# Side-chain changes in a minibinder against a tail assembly chaperone

The site considered here, on a tail assembly chaperone from Actinomycetes, poses a mixed chemical problem. A strand offers backbone groups that need hydrogen-bond partners, while neighbouring helices mingle nonpolar surface with polar and charged side chains. A binder must cover this surface without stranding polar groups that water would otherwise satisfy.

Target sequence, possibly a single domain of the protein: MTTTRKTPSTPQPAAAVDSDAHWAAKRERLLARARPKLRLTICDDPDVKQAVSVAQYNEKQARLLADRAPDDAAAQATLRAAETELADAQAALDAASIVLSFQALDRKTYRALLAAHRPTDEQADEGYDFNVDTLGPIMIAASSLDGITEEDATTFLDTWSDSEAQALLNTAFRVQREERMDLGKG

Starting binder, 66 residues: SLEFAYNFLGGDEEVFEKAYEEFEEDRKEKGLPSPEELSDDELEYEFLMFVAEEYKDYPYVLVEPV

Backbone model:
């Protein structure tokens, strides 16, 4: 009778002392999760902006062709050239851009801000659940990871183009409703 | 997919929808085939070129999860 035995290949994890320790560990993991974040990337250079968009399109088209023709040396070379041009355009965009980061508030803080900034009758008729004129700068500052103050936010909202000011406002409010990023969502 | 034009417009669905309506109107005014008559590749290219020209002064605004 011949027996082949595997050496025990993995030590067992340390057993929890009791069921409260298992829950306590899970509870800590649940509480340690970061709230959702959004990045707002602003670039005023129209040439850099256009170059990235065109390079992204060209890389996608070159990749589709190269994938359909894996033995076509010209198609493979075109893809590599498009990848290089995209990388260069992306680096130029990064160098020409300002990035502002925002993080969702905890629900209690967010709801307290909404309650403190009720819409005017006119704003409510327009569909607002809050007073955007008073809460806008506050939400930007409270959600900012860059240290934007309420005074800064007011200045940006007053002096930026309408589309830029709206993007800033929208980002600060959208992050409150953003899902946490995970692998299952892509 | 119209992903590249969408990204050029900062991933803003309201701006994207407005730009697409403008694209439709522009093609009608010029006597060109409507977007529905274009192949997927033609539509993607033509709409991207439209927004790249008509929105070239639009600040590049990308909102993305971290």
């Amino acid at each position: 009778m011949t027996t082949t035995r595997k050496t025990p290949s993995t030590p067992q994890p340390a057993a929890a002392v009791d069921s409260d320790a298992h829950w306590a560990a899970k509870r800590e993991r649940l509480l340690a999760r970061a709230r959702p974040k959004l990045r707002l990337t602003i670039c005023d250079d129209p040439d850099v902006k256009q170059a990235v968009s065109v390079a992204q399109y060209n890389e996608k088209q070159a990749r589709l062709l190269a994938d359909r023709a894996p033995d076509d040396a010209a198609a493979q070379a075109t893809l590599r050239a498009a990848e290089t041009e995209l990388a260069d355009a992306q680096a130029a965009l990064d160098a020409a851009s300002i990035v502002l980061s925002f993080q969702a508030l905890d629900r209690k803080t967010y709801r307290a801000l909404l309650a403190a900034h009720r819409p005017t009758d006119e704003q409510a008729d327009e569909g607002y659940d809050f007073n955007v004129d008073t809460l806008g700068p506050i939400m930007i500052a409270a959600s900012s990871l860059d240290g934007i103050t309420e005074e800064d936010a007011t200045t940006f909202l007053d002096t930026w183009s309408d589309s830029e000011a709206q993007a800033l406002l929208n980002t600060a409010f959208r992050v409150q409703r953003e899902e946490r990023m995970d692998l299952g969502k892509g | 997919s119209l992903e590249f034009a969408y990204n050029f417009l900062g991933g803003d669905e309201e701006v994207f929808e407005k730009a697409y309506e403008e694209f439709e109107e522009d093609r009608k005014e010029k006597g060109l085939p409507s977007p529905e008559e274009l192949s997927d590749d033609e539509l993607e290219y033509e709409f991207l070129m439209f927004v790249a020209e008509e929105y070239k002064d639009y600040p590049y605004v990308l909102v993305e999860p971290v």

Each effect reported comes from a computed assessment of a predicted complex, so neither structures nor outcomes are measured.

Initially, binder residues 60 to 66 pair with the target strand from K37 to C43. Binder F4, F8, E44, Y45 and L48 lie against the target helix spanning K49 to K60. Every mutant is made from, and compared with, the working design, meaning the best so far. Changes always refer to the binder.

## L32E/E46R/P59N/L62M

L32E/E46R/P59N/L62M is disfavored by the calculation. Binder L32 and E46 have no steady target contact beforehand, whereas loop residue P59 rests on target E164 and L62 pairs its backbone with target T41. Losing proline could loosen the approach to the strand, but the mutant has no reliable pose from which to identify a cause.

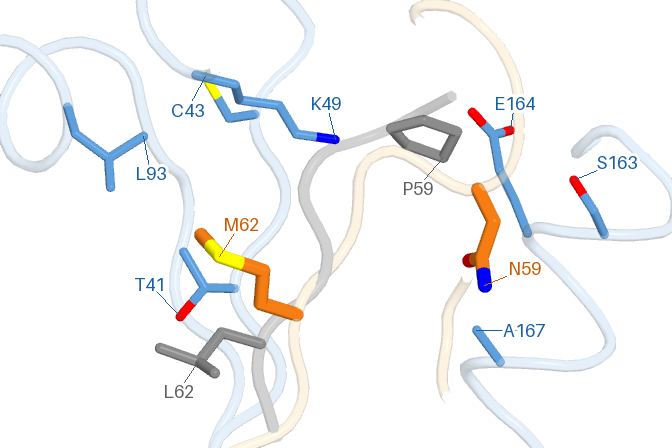
L62M and P59N near target T41, C43 and E164, with old side chains gray, new ones orange and target residues blue. Only one of the repeated predictions is pictured each time, with dashes for its possible hydrogen bonds; the text follows the consensus of the predictions, so the two can differ.

## F8T/K56M

F8T/K56M underperforms in silico. Binder F8, in the first helix, originally lies against target K49, and loop residue K56 only grazes target P46 and K49. Threonine offers less surface and suits a helix less well, while methionine removes a charge. Either might matter, as the model cannot place this mutant with confidence. The starting sequence remains the working design.

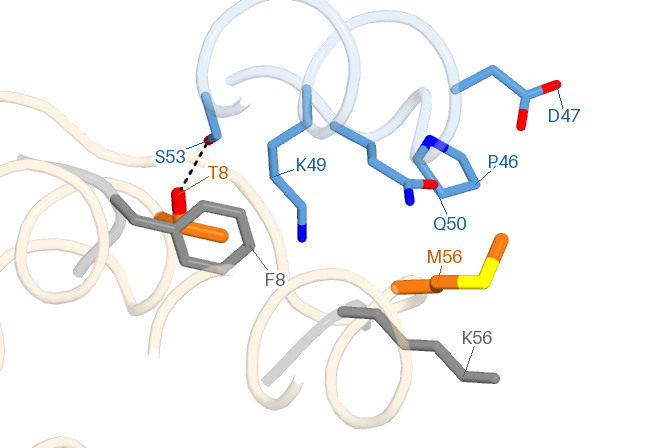
K56M and F8T beside target P46, D47, K49, Q50 and S53.

## F8Y/A52L

With F8Y/A52L, the modelled interaction gets stronger. Binder Y8 keeps the contact with target K49, adds a hydrogen bond involving backbone, and reaches target Q50. In the third helix, A52 hardly meets target Q50, but L52 packs against it and gains a backbone-mediated hydrogen bond. Fuller coverage of this helix is a plausible explanation, and both changes are carried forward.

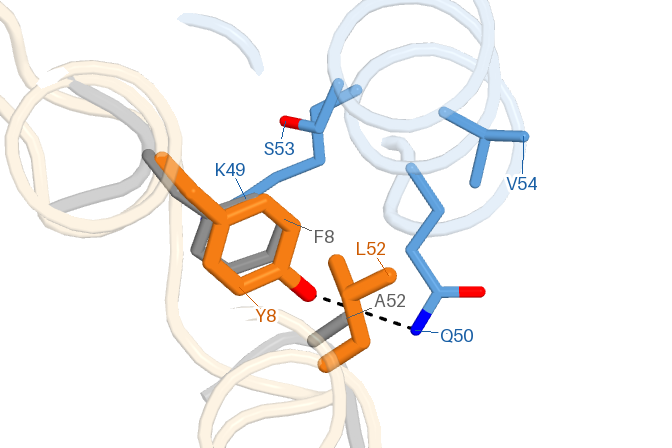
F8Y and A52L with target K49, Q50, S53 and V54.

## Y60R

Y60R is computed to be favorable and joins the working design. At the start of the binder strand, tyrosine packs against target T41, C43, K49 and L93. Arginine gives up that packing, keeps the backbone pairing with target C43, and forms a salt bridge with target D44. Charge pairing may explain the gain, although contacts also change elsewhere, including a new hydrogen bond from binder N7 to target R174.

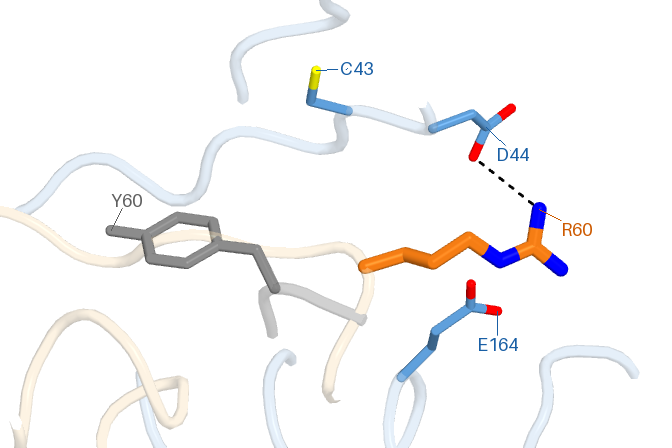
Y60R near target C43, D44 and E164, with the old binder overlaid on the new pose.

## D12W/L48F/K56R/R60F

D12W/L48F/K56R/R60F outperforms the working design in silico and replaces it. In the binder's first loop, a marginal aspartate gives way to W12, whose broad ring covers target A167, N170 and T171. Binder F48 spans target S53 and Y57, where leucine meets only Y57, and R56 gains packing on target P46 and a salt bridge with target D47.

Binder F60, however, loses the bonds to target C43 and D44 and makes only glancing contacts. The gains elsewhere presumably outweigh this, but no single change can be credited.

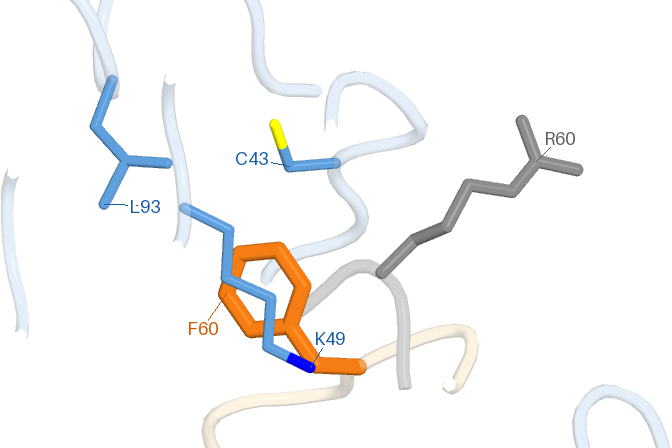
R60F near target C43, K49 and L93, with the old binder superposed on the new pose.

## L62K

L62K leaves the modelled interaction essentially unchanged and is not retained. Both residues pair with target T41 through the backbone, which probably explains the indifference to side chain.

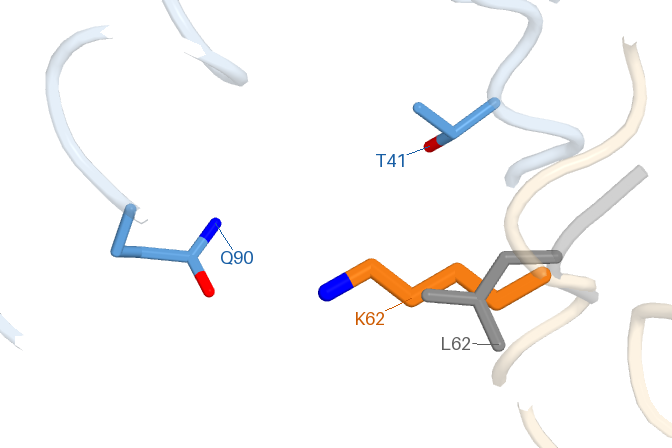
L62K beside target T41 and Q90.

## V61A/L62K

The calculation favors V61A/L62K, and both changes are kept. Binder V61 only brushes target L40 and T41, as does A61, which also grazes target A167. K62 preserves its backbone pairing, while neighbouring F60 now packs on target T41 and recovers the pairing with target C43. Since L62K alone is neutral, V61A is the likely contributor, perhaps because a smaller side chain lets the strands settle together.

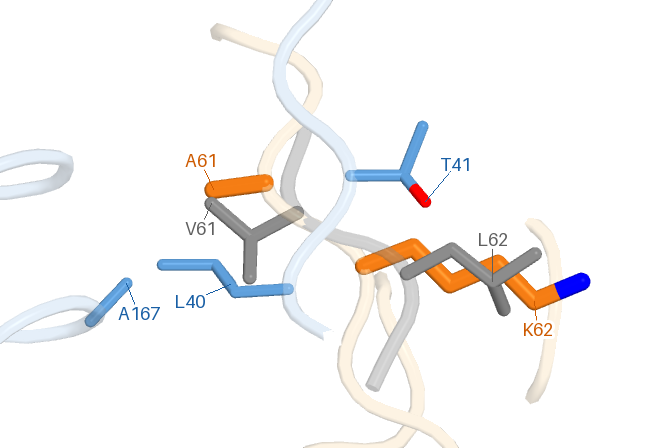
V61A and L62K with target L40, T41 and A167.

## E54K

E54K makes no appreciable difference in silico and is not adopted. Neither side chain at this position in the binder's third helix contacts the target steadily, consistent with tolerance of the charge reversal.

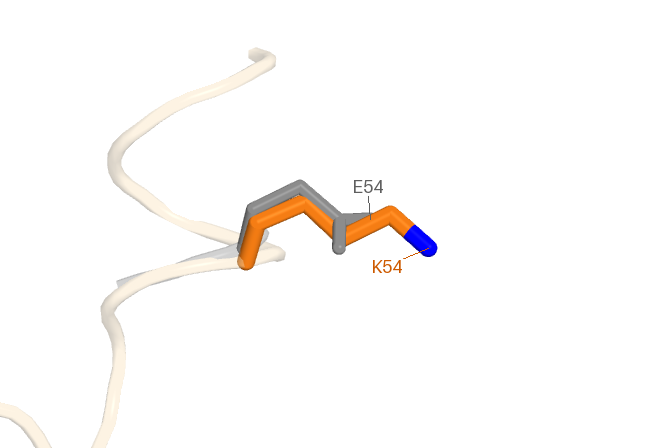
E54K, with no target residue near enough to be drawn.

## Y8F

Y8F is computed to be about neutral, so tyrosine stays. Phenylalanine loses the hydrogen bond to target Q50 but still covers target K49, Q50 and S53. The ring therefore seems more important than the hydroxyl, which hints that A52L supplied much of the earlier F8Y/A52L gain.

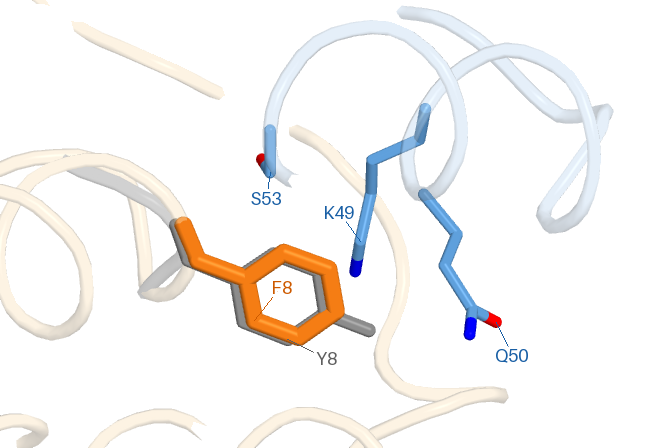
Y8F against target K49, Q50 and S53.

## R56D/E64D

The modelled interaction weakens with R56D/E64D, and the pair is discarded. Binder D56 loses arginine's salt bridge with target D47 and its packing on target Q50, and puts a negative charge in a loop near that aspartate. On the binder strand, D64 retains the backbone pairing and salt bridge with target R39, but the shorter side chain no longer packs against it. Both losses could contribute.

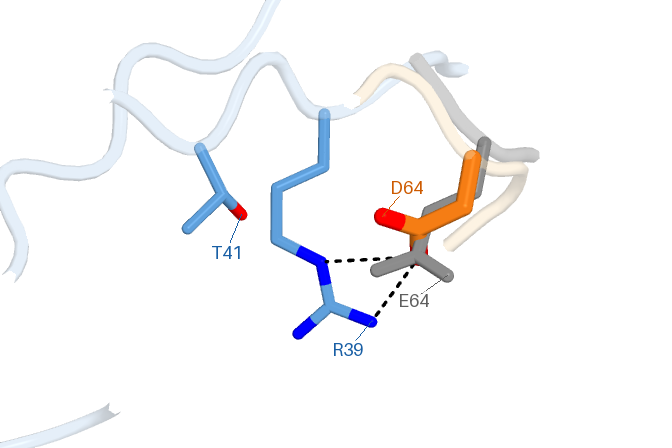
E64D beside target R39 and T41.

## F4M/L52F/Y58R/P59D

F4M/L52F/Y58R/P59D is strongly disfavored by the calculation. In the working design, binder F4 covers target Q56, Y57 and K60, L52 lies on target Q50, Y58 makes a backbone-mediated hydrogen bond with target K49, and P59 meets target E164. The changes remove a well-packed ring and could bring like charges together at both loop positions. These ideas remain conjecture, because no dependable pose emerges.

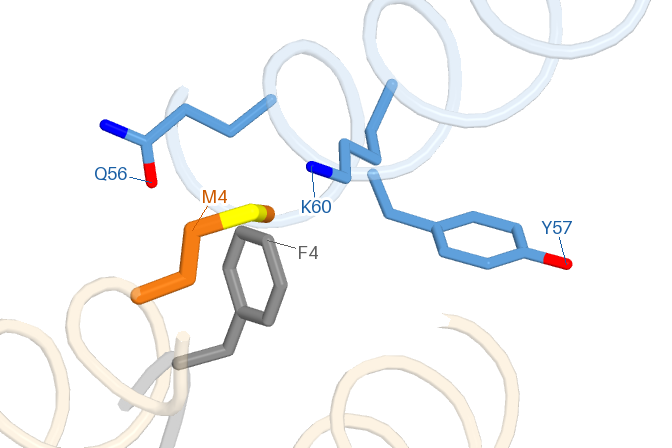
F4M with target Q56, Y57 and K60.

## F48S/P59R/F60L/V63Q

F48S/P59R/F60L/V63Q underperforms by a wide margin in silico. The original binder residues all provide packing: F48 on target S53, V54 and Y57, P59 on target E164, F60 on target T41, C43, K49 and L93, and V63 on target L38. Smaller or more polar replacements plausibly erode several parts of the interface at once, though the mutant's position is too uncertain to show this.

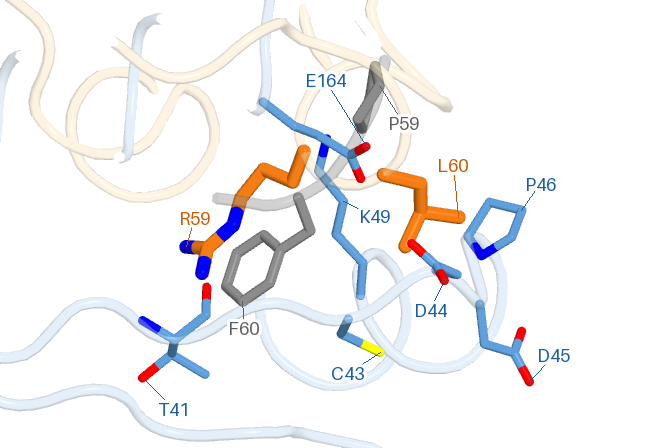
F60L and P59R near target C43, D44, K49 and E164, with the mutant overlaid on the earlier design's pose.

## Y45W/L52F

Y45W/L52F is computed to be highly unfavorable. In the binder's third helix, W45 lies on target Y57 as tyrosine does, and F52 keeps leucine's contacts with target Q50 while adding target V54. The only loss is binder F60's packing on target T41, so the contacts do not explain so large a decline. Both mutants containing L52F fare badly, but neither isolates it.

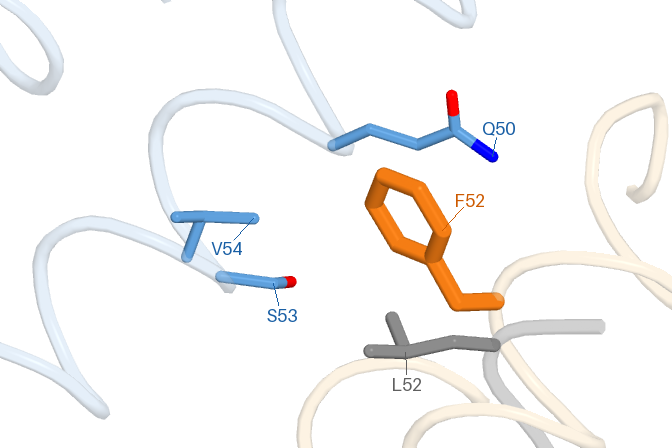
L52F near target Q50, S53 and V54.

## N7D/G11N/R27Q/P35A

N7D/G11N/R27Q/P35A is favored by the calculation and becomes the working design. Binder D7 comes into slight contact with target Q56, and N11 keeps glycine's backbone-mediated hydrogen bond with target R174. Binder positions 27 and 35 have no steady target contact before or after. Elsewhere, binder E3 gains a salt bridge with target K60 and binder Y58 packs on target S163, suggesting an indirect benefit that cannot be traced to one change.

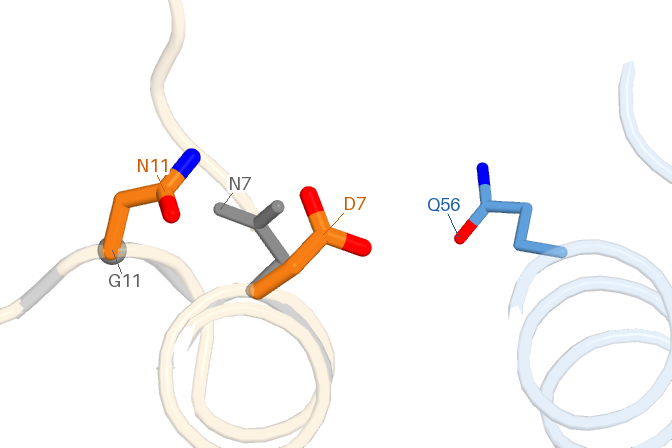
G11N and N7D, with target Q56.

## W12N/F48L

With W12N/F48L, the modelled interaction becomes much weaker. Binder N12 loses all of tryptophan's packing on target A167, N170 and T171, and L48 keeps target Y57 but loses S53. The salt bridge from binder E3 to target K60 also disappears. The result supports large aromatic side chains at these positions without separating their contributions.

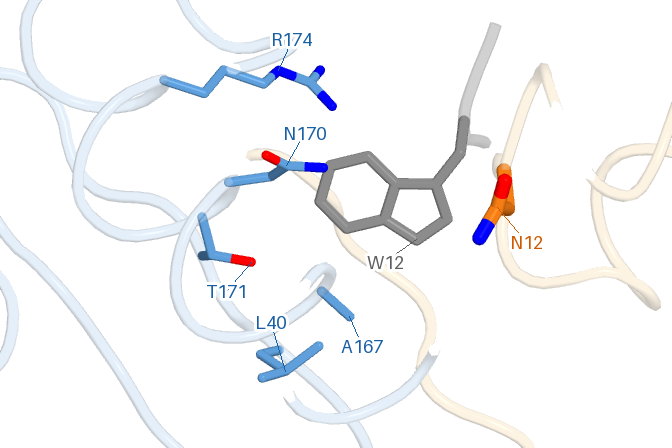
W12N near target A167, N170, T171 and R174.

## E14A/R56S/P59T/F60D

The calculation strongly disfavors E14A/R56S/P59T/F60D. Binder position 14 has no steady contact either way, but S56 loses arginine's contacts with target D47, K49 and Q50. Binder T59 trades target E164 for packing and hydrogen bonds with target K49. Binder D60 keeps the backbone pairing with target C43 and forms a salt bridge with K49, yet lies against acidic target D44 and E164.

The pose shifts, and binder F4 leaves target Y57 and K60. Charge repulsion and lost packing probably outweigh the new polar bonds.

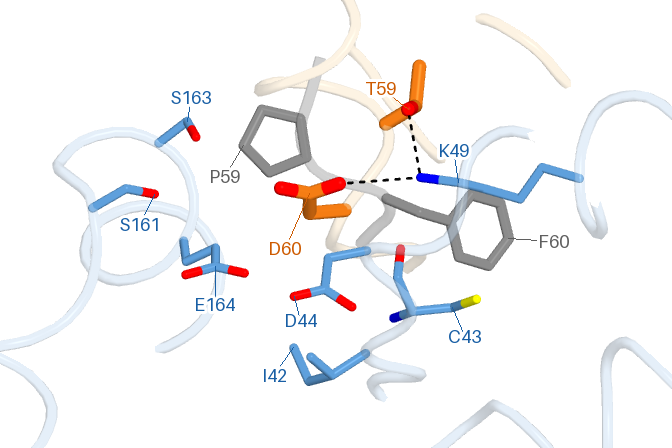
F60D and P59T among target C43, D44, K49, S163 and E164.

## The resulting design and what the target asks of a binder

The best design overall is the one reached with N7D/G11N/R27Q/P35A. It far outperforms the starting binder in silico, and its interface is predicted with confidence.

Final sequence: SLEFAYDYLGNWEEVFEKAYEEFEEDQKEKGLPSAEELSDDELEYEFFMFVLEEYRDYPFAKVEPV

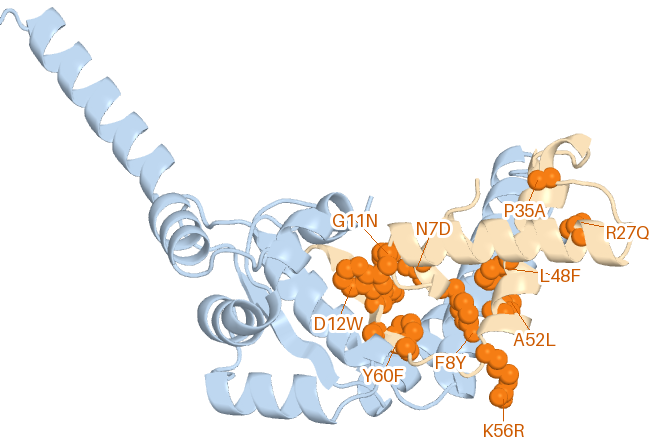
The whole final complex, with the target pale blue, the binder pale orange and side chains that differ from the start as orange spheres.

The predictions favor a binder strand whose backbone pairs with target K37, R39, T41 and C43. Along it, they favor a small residue at binder position 61 and accept leucine or lysine at 62, while valines at 63 and 66 cover target L38. Position 60 accommodates an aromatic ring or arginine, and the preceding proline is present in every favored design.

Against the target helices, the predictions favor broad packing surfaces. Binder F4, Y45 and F48 surround target Y57, a ring at position 8 and leucine at 52 cover target Q50, and W12 lies across target A167, N170 and T171. Charges complement this packing, with binder R56 facing target D47 and binder E3 facing target K60.

The calculations argue against acidic residues at binder positions 56 and 60, loss of the rings at 4, 8, 12 and 48, replacement of P59, and added bulk at 45 and 52. Each of these cautions rests on combined changes and is less certain for any one position alone.